# Reshaping a minibinder for a Pseudomonas aeruginosa DUF1652 protein

The target, a DUF1652 domain-containing protein from Pseudomonas aeruginosa: MRLTFEQARQLIEPSFSPFTCSCTRDRDGAMSSLLGNALTGTIEAFSTGIGTEQWRTPEAVTQLIRDLRLDIAP

The starting minibinder, 83 residues long: DSSKSTTERIIEKLRDYLLENPDSPAAPAFRRIAERLAEAHRAGEPFTLKDVKEEIPENTPPPRVAEALQIFSEFLRAVFAQQ

Modelled complex:
């Protein structure tokens, strides 16, 4: 099953509560994400250049969420 | 401008900072980060906060590390706020 970007965004952004997550898509199709801590104002993680293959299916999105969570952990 | 990617906007923030703060202790790391970010962008490869941290020299005192990361975080917040 192939996801639209909006469908992928709706899966990804809620997955990091209580951290904020903002996902955007550039003109070239690459996705960027920024994970922030609203209580401290700090940036917990970010990624740019995330290719379509990393979010086009629910299985890919699941792996992307895991990868982003590893970026938060020390 | 809708023609600029997130990556290009981050590079722009780095370059503006370097023009205004050429003697900043963070400047050498930020030059390398701008170079690597541009390279990743051309290659279609992801770039992450881990990659940013790699460019801070290993012998950098912890308060200097925190300072550099705080400055870079302000660039990220500004770029993502524009979108």
């Amino acid at each position: 099953m192939r996801l639209t970007f909006e469908q992928a965004r709706q899966l990804i952004e809620p997955s990091f509560s209580p951290f904020t997550c903002s996902c955007t898509r550039d003109r070239d199709g690459a996705m960027s994400s920024l994970l922030g801590n609203a209580l401290t104002g700090t940036i917990e993680a970010f990624s740019t250049g995330i290719g379509t293959e990393q979010w086009r299916t629910p299985e890919a999105v699941t792996q992307l969420i895991r990868d982003l969570r590893l970026d938060i952990a020390p | 401008d809708s023609s600029k990617s997130t990556t290009e906007r981050i590079i722009e923030k780095l370059r503006d900072y370097l023009l205004e703060n050429p003697d900043s202790p963070a400047a050498p790391a930020f030059r390398r980060i701008a170079e690597r970010l541009a390279e990743a962008h051309r290659a279609g490869e992801p770039f992450t906060l881990k990659d940013v941290k790699e460019e801070i020299p290993e012998n950098t005192p912890p308060p200097r590390v925190a300072e550099a990361l705080q400055i870079f975080s302000e660039f990220l917040r500004a770029v993502f706020a524009q979108q």

The site lies mainly along the target's strands. Binder Phe47 and Leu49 form backbone hydrogen bonds with target Thr48 and Phe46, while the binder's fourth helix covers a hydrophobic patch made of target Leu34, Ile43 and Phe46. Near the binder's N-terminus, Ser5 and Thr6 meet target Asp26.

All structures and outcomes here come from computation, not measurement. Each variant is compared with the parent sequence, the best design up to that point. Edits always refer to binder residues, and because they come in groups, any explanation involving a single edit is an inference.

## The hydrophobic patch and its borders

If you try Lys50 to Arg, Phe72 to Gln and Leu76 to Ile, what outcome for binding do you anticipate? A large predicted decline.

Binder Phe72 rests against target Phe46, a contact that polar Gln gives up. Ile76 still reaches target Phe46 but trades Leu34 for Ile43. Poorer coverage of the patch probably outweighs the new contacts that Arg50 makes with target Leu70 and Asp71.

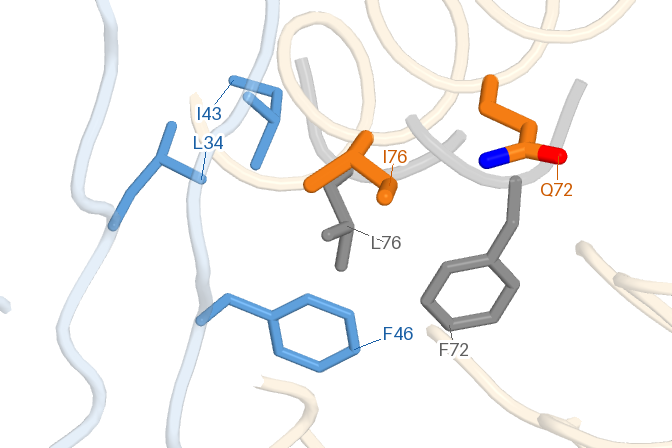
Leu76 to Ile and Phe72 to Gln, with old side chains gray, new ones orange, and target Leu34, Ile43 and Phe46 blue. Dashes in these pictures mark polar contacts in a single prediction; the text follows the consensus of the predictions, so the two can differ.

Is it true that Thr6 to Val, Glu45 to Arg, Lys50 to Arg and Gln70 to Lys leave binding unaffected? No, predicted binding rises, and this variant becomes the parent sequence.

Val6 gives up threonine's side-chain hydrogen bond to target Asp26, but keeps the backbone bond and nestles against target Asp26 and Ser32. Arg50 forms a salt bridge with target Asp71, where Lys has no lasting partner. These are the likelier contributors, since binder positions 45 and 70 hardly engage the target.

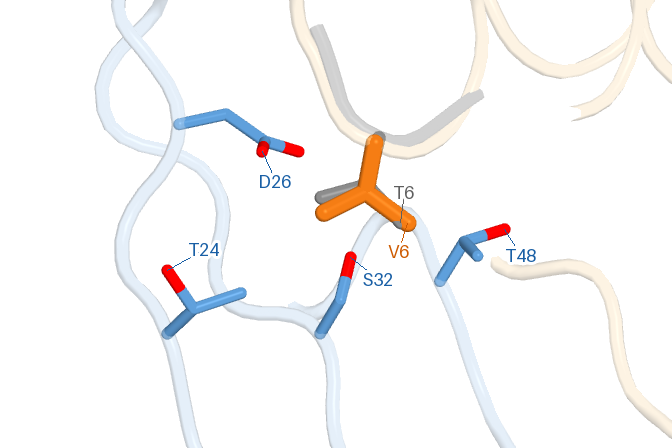
Thr6 to Val beside target Asp26 and Ser32.

In the computational model, do Pro46 to Gln, Arg50 to Tyr and Phe80 to Thr tighten or loosen the complex? They loosen it greatly.

Uncharged Tyr50 loses the salt bridge to target Asp71. Phe80 spans target Ser32, Ser33 and Leu34, whereas the smaller Thr reaches only Leu34. Gln46 leaves target Gly49 for Ile50 and a hydrogen bond with Gln54, apparently too little compensation.

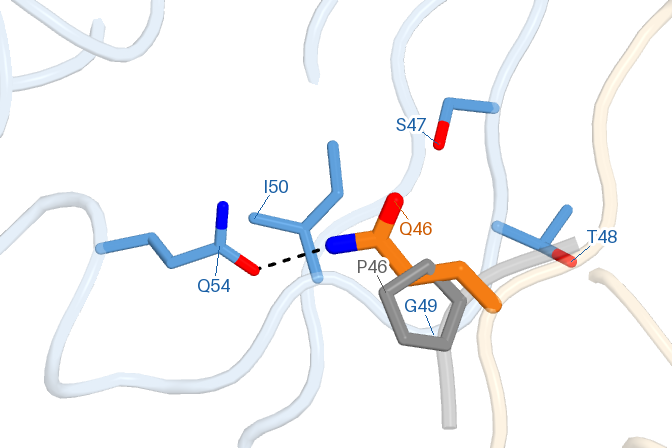
Pro46 to Gln near target Gly49, Ile50 and Gln54.

Is binding gained or reduced with Ser5 to Thr, Pro46 to Val and Phe80 to Met? Gained, by prediction, so these edits join the parent sequence.

Met80 keeps the ring's contacts with target Ser32, Ser33 and Leu34 and also reaches Phe46, perhaps because a flexible chain follows the surface better. Val46 meets hydrophobic target Ile50 in place of Gly49, while Thr5 stays against target Asp26. Binder Ile10 also settles onto target Phe46.

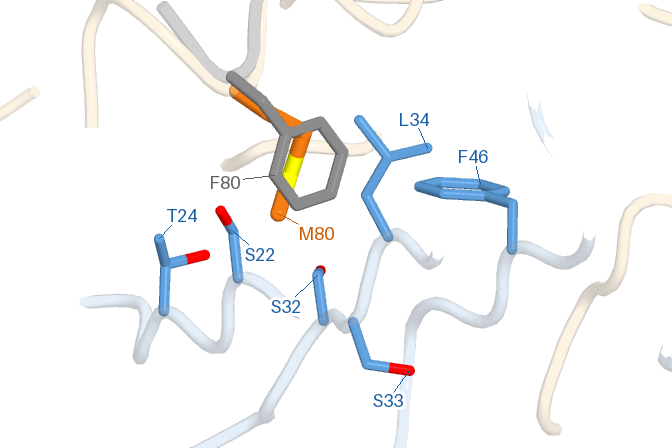
Phe80 to Met over target Ser32, Ser33, Leu34 and Phe46.

Does the variant with Ile10 to Leu, Tyr17 to Glu and Arg77 to Ile lose affinity? No, predicted affinity is roughly preserved, though the edits are not carried forward.

Leu10 keeps the contact with target Phe46, and binder position 17 has no stable contact either way. Ile77 loses arginine's hydrogen bonds to the backbone of target Gly41 and Thr42 but still lies against Ile43, which suggests those bonds are dispensable.

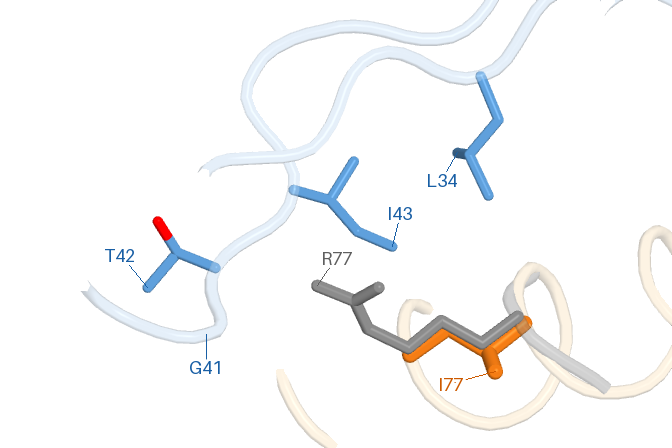
Arg77 to Ile beside target Gly41, Thr42 and Ile43.

## The paired strand and neighboring side chains

What would you expect from Ser3 to Thr, Val46 to Ala, Phe47 to His and Leu76 to Val? A steep decline in modelled binding.

Leu76 spans target Leu34, Ile43 and Phe46, but the shorter Val reaches only Phe46. Thr3 and His47 preserve the backbone bonds to target Arg27 and Thr48, and Ala46 adds pairing with target Gly49. Backbone bonding seems unable to make up for reduced hydrophobic bulk.

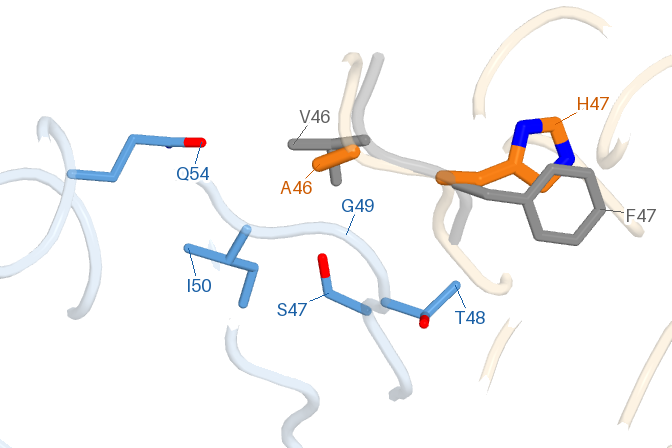
Val46 to Ala and Phe47 to His along target Thr48, Gly49 and Ile50.

Is binding unaffected by Lys4 to Glu, Val6 to Ala and Leu76 to Phe? No, it is predicted to drop sharply.

Ala6 retains the backbone bond but loses valine's packing against target Asp26, Ser32 and Phe46. Phe76 exchanges target Ile43 for Thr48, so a larger hydrophobic residue may fit no better than a smaller one. Binder position 4 remains peripheral.

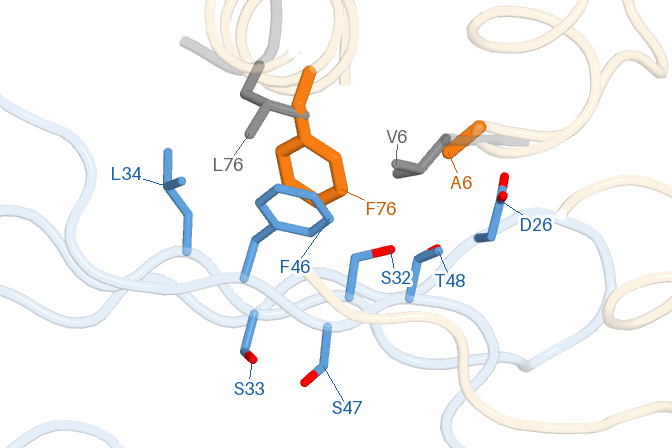
Leu76 to Phe and Val6 to Ala with target Asp26, Leu34, Phe46 and Thr48.

Do Val6 to Leu, Phe47 to Ser and Thr48 to Phe tighten or loosen the modelled complex? They loosen it considerably.

Leu6 trades target Ser32 and Phe46 for Thr48, and Ser47 keeps its backbone pairing. Binder Phe48 spreads beyond target Ser47 onto Ala45, Phe46 and Asp71, while binder Arg50 loses its salt bridge. The new ring may be displacing a more useful interaction.

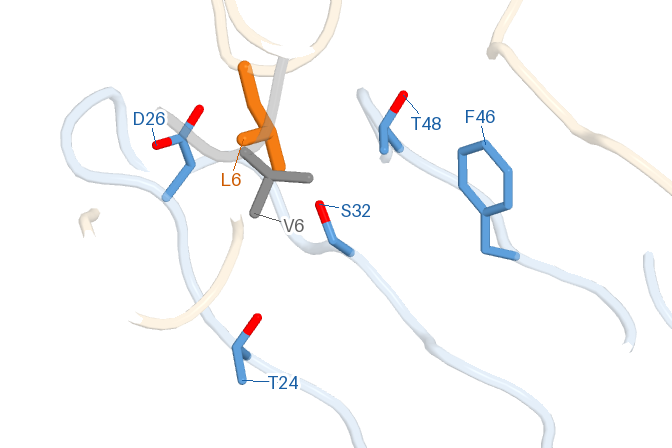
Val6 to Leu among target Asp26, Ser32, Phe46 and Thr48.

With Ser2 to Arg, His41 to Asp, Arg77 to Leu and Met80 to Phe, is binding gained or reduced? The prediction is that it is reduced.

Asp41 brings a negative charge close to target Asp28, which probably repels it, and Phe80 lacks methionine's contact with target Phe46. Leu77 keeps target Ile43 without arginine's hydrogen bonds. Arg2, like Ser, only grazes target Arg27.

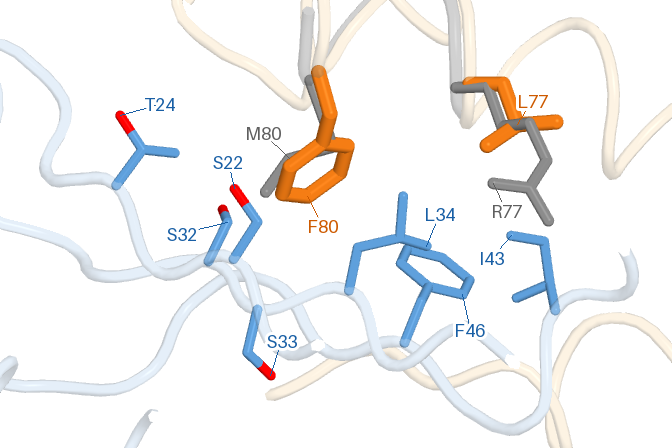
Met80 to Phe and Arg77 to Leu over target Leu34, Ile43 and Phe46.

Does the variant with Phe47 to Leu, Leu49 to Ile and Leu76 to Thr lose affinity? Yes, the predicted loss is large.

The backbone pairing slips along the strand: binder position 47 moves from target Thr48 to Phe46, and binder position 49 from target Phe46 to Glu44. Meanwhile, small, polar Thr76 scarcely reaches the hydrophobic patch. Either disturbance could account for the result.

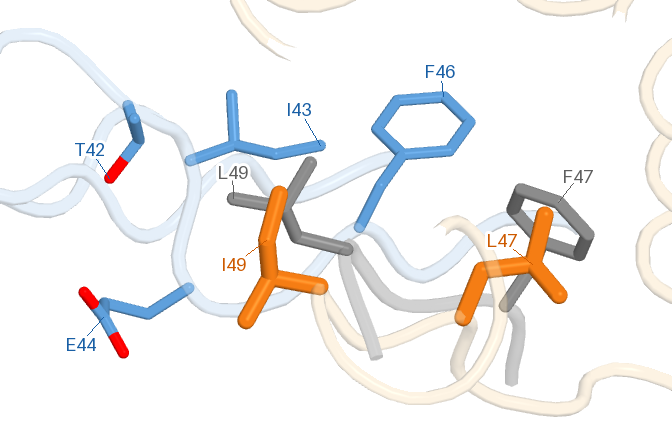
Leu49 to Ile and Phe47 to Leu near target Glu44 and Phe46, with the old binder overlaid on the new pose.

If you try Thr5 to Lys, Leu37 to Ile, Phe47 to Ile and Gln83 to Asn, what do you anticipate? A large decline in computed binding.

The contacts explain this poorly. Lys5 adds a salt bridge to target Asp28, Asn83 a hydrogen bond to target Thr24, and Ile47 packing against target Thr48. The main visible loss is between binder Thr48 and target Ser47. Phe47 or the peripheral Leu37 may help support the binder's own shape.

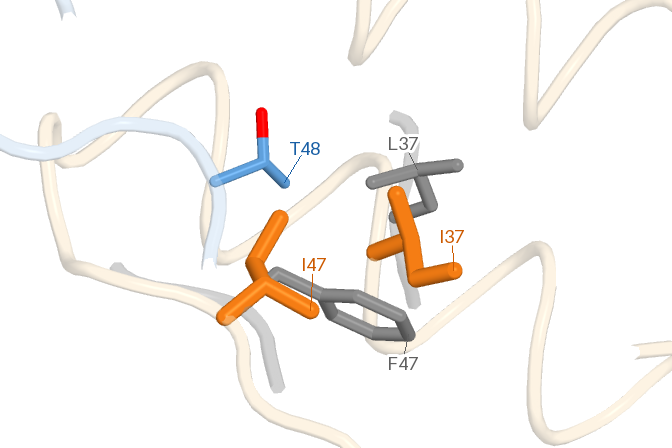
Phe47 to Ile and Leu37 to Ile near target Thr48.

Is it true that Ser3 to Asp, Val6 to Ser and Phe47 to His leave binding as it is? No, predicted binding falls steeply.

Asp3 loses the backbone bond to target Arg27, and Ser6 keeps target Asp26 but lets go of Ser32 and Phe46. His47 still pairs with target Thr48, yet the binder shifts on the site. Nonpolar side chains at binder positions 6 and 47 may help seat it.

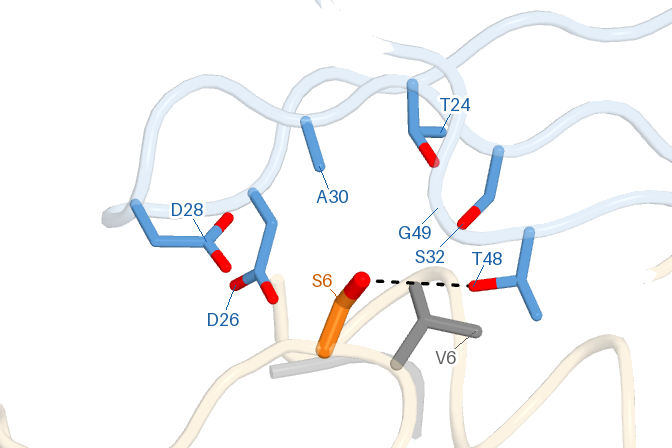
Val6 to Ser near target Asp26, Ser32 and Thr48.

In the model, do Ser2 to Trp, Lys4 to Trp, Leu37 to Gln and Thr48 to Phe tighten or loosen the complex? They loosen it markedly.

Trp2 gains a backbone bond to target Arg27, while Trp4 and Gln37 stay marginal. Phe48 keeps target Ser47 and adds Asp67, an unpromising partner for a nonpolar ring. Binder Arg50 loses its bond to target Leu70 and binder Ile10 leaves target Phe46, hinting that the added bulk unsettles the fit.

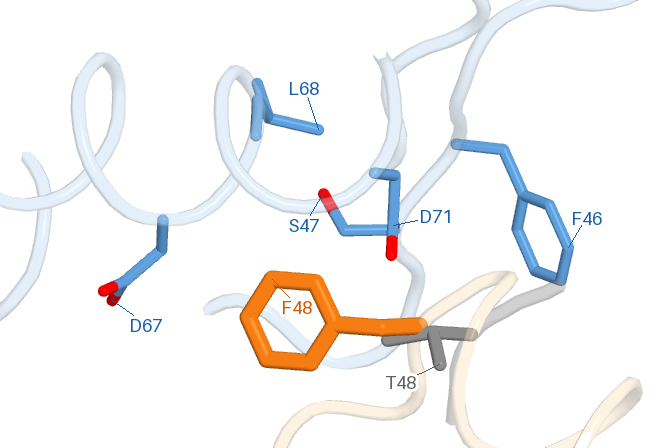
Binder Thr48 to Phe beside target Ser47, Asp67 and Asp71.

## The fourth helix and the strand face

Is binding gained or reduced with Thr7 to His, Val46 to Met, Leu76 to Trp and Arg77 to Asn? Greatly reduced, according to the model.

Trp76 leaves target Leu34 and Ile43 to lie along Phe46, Ser47 and Thr48, which suggests it is too big for leucine's place. Asn77 keeps target Ile43 without arginine's hydrogen bonds. New contacts from His7 to target Thr48 and from Met46 to target Ser47 do not rescue the variant.

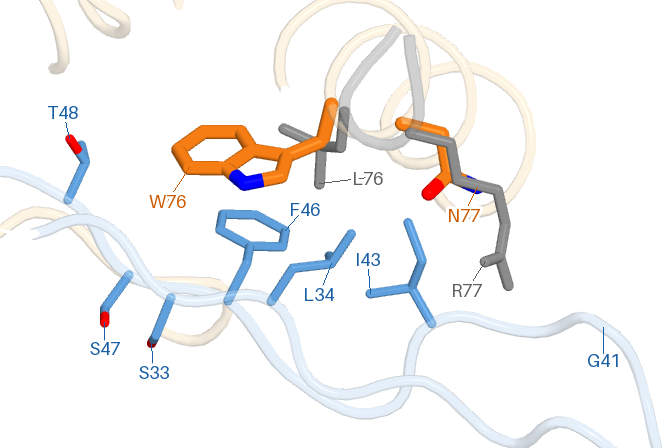
Leu76 to Trp and Arg77 to Asn against target Leu34, Ile43 and Phe46.

Does the variant with Thr7 to Val, Leu37 to Thr, Arg77 to Met and Gln83 to Arg lose affinity? Yes, predicted affinity falls a long way.

The contacts offer no clear cause. Val7 gains packing against target Thr48, and Arg83 a salt bridge to target Asp26. Met77 loses the bonds to target Gly41 and Thr42, but so does the tolerated Ile. Thr37 gives up only a glancing contact, so its effect may lie within the binder.

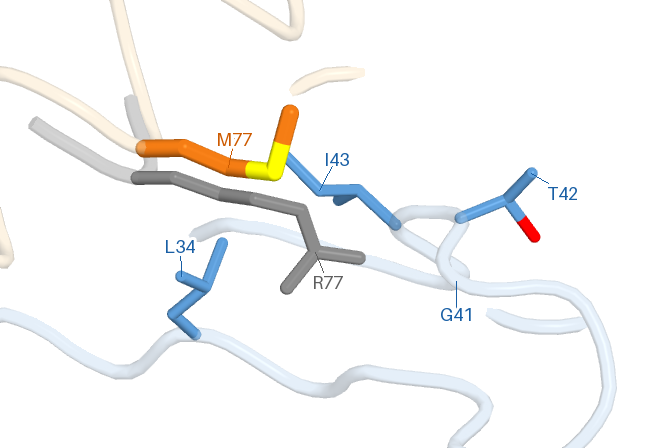
Arg77 to Met beside target Gly41, Thr42 and Ile43.

What outcome would you anticipate from Ser3 to Tyr, Ile10 to Val, Leu49 to Met and Arg77 to Leu? A decline in predicted binding.

The shorter Val10 no longer reaches target Phe46, and Tyr3 leans on target Arg27 without the former backbone bond. These losses may outweigh the packing that Met49 adds against target Ala45 and Phe46. Leu77 again keeps only target Ile43.

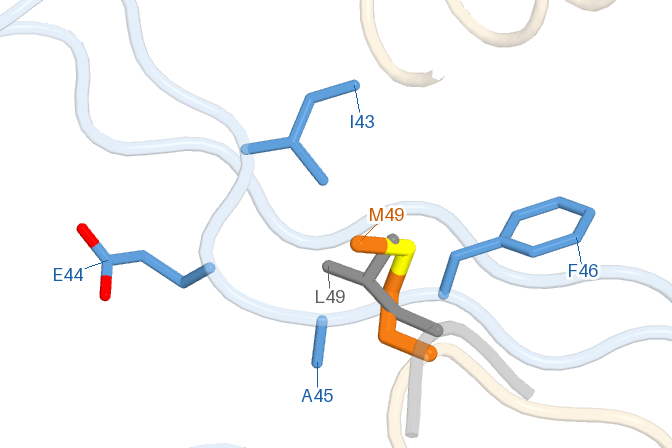
Leu49 to Met along target Glu44, Ala45 and Phe46.

Would Val6 to Thr, Ser73 to Thr and Met80 to Phe leave binding unaffected? No, it is expected to drop.

Restoring the starting residues at binder positions 6 and 80 removes their contacts with target Phe46, while Thr73 stays on target Ile43. Thr6 gains hydrogen bonds to target Asp26 and Ser32, but these may be worth little, since polar groups must shed water to form them.

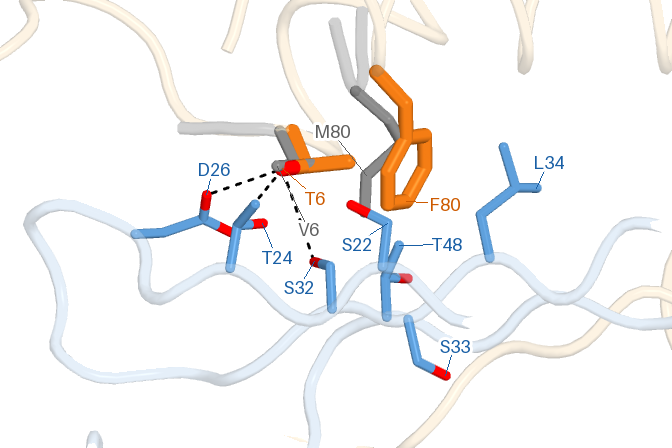
Met80 to Phe and Val6 to Thr near target Asp26, Ser32 and Leu34.

## The loops at the rim

Do Val46 to Ser, Thr48 to Val and Leu76 to Ala tighten or loosen the computed complex? They loosen it severely.

Ser46 loses target Ile50, and Ala76 loses target Leu34 and Ile43. Val48 moves from target Ser47 to Asp71, whose salt bridge with binder Arg50 disappears. Lost packing and lost charge pairing probably both contribute.

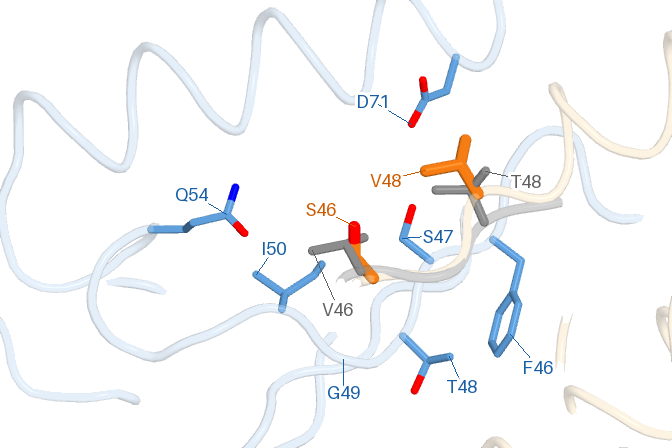
Binder Val46 to Ser and Thr48 to Val with target Ser47, Ile50 and Asp71.

Is binding gained or reduced with Thr5 to His, Thr7 to Ala, Asp16 to Glu and Arg77 to Ile? Gained, in the model, and this variant becomes the parent sequence.

Thr5 touches only target Asp26, whereas His also lies against Asp28 and hydrogen bonds to Arg27 and Asp28. Its polar ring plausibly suits this charged loop. Ala7 and Glu16 make little or no contact, and Ile77 keeps target Ile43, so His5 is the likeliest contributor, although no variant isolates it.

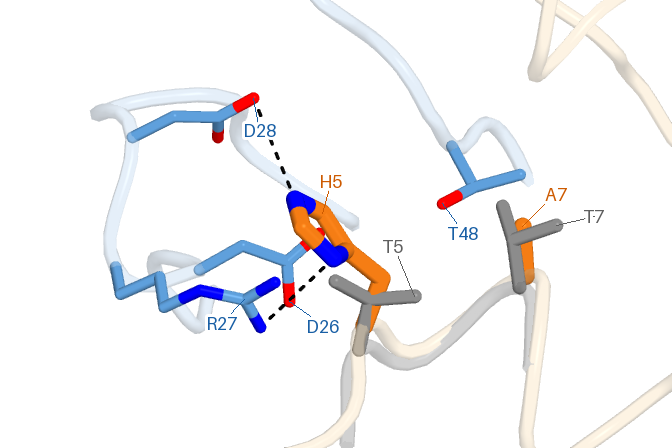
Thr5 to His and Thr7 to Ala with target Asp26, Arg27, Asp28 and Thr48.

## The whole interface

The best design overall is predicted to bind far better than the start, and its interface is modelled with confidence. It carries Ser5 to His, Thr6 to Val, Thr7 to Ala, Asp16 to Glu, Glu45 to Arg, Pro46 to Val, Lys50 to Arg, Gln70 to Lys, Arg77 to Ile and Phe80 to Met.

Its sequence: DSSKHVAERIIEKLREYLLENPDSPAAPAFRRIAERLAEAHRAGRVFTLRDVKEEIPENTPPPRVAEALKIFSEFLIAVMAQQ

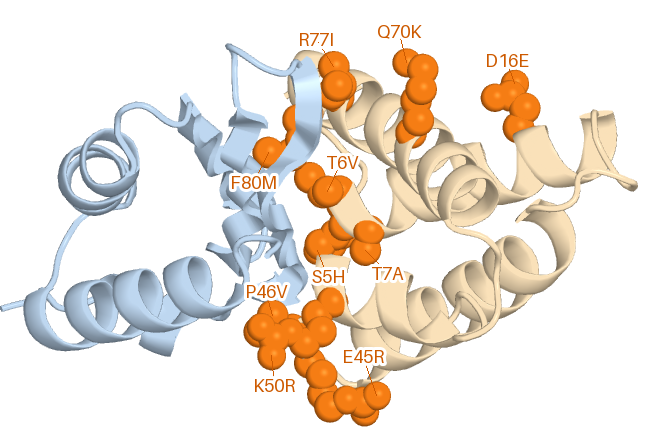
The final complex, with the target pale blue, the binder pale orange and side chains that differ from the start as orange spheres.

The predictions favor closely fitted nonpolar side chains over target Leu34, Ile43 and Phe46, supplied by binder Ile10, Leu76, Ile77 and Met80. Position 77 also accepts Arg, but every variant that replaces Leu76 fares far worse, always with other edits present.

Along the target strand, they favor backbone pairing through binder Phe47 and Leu49, a small polar Thr48 between them, and Val46 against target Ile50. At the edges, they favor compact, nonpolar Val6 by target Ser32, a hydrogen-bonding His5 at the target's Asp26 to Asp28 loop, and Arg50 opposite target Asp71.

The same predictions argue against resizing binder Val6 or Leu76, replacing binder Leu37 or Phe47, putting a bulky ring at binder position 48, or placing a negative charge near target Asp28. Extra hydrogen bonds and salt bridges appear useful only while the underlying packing stays intact.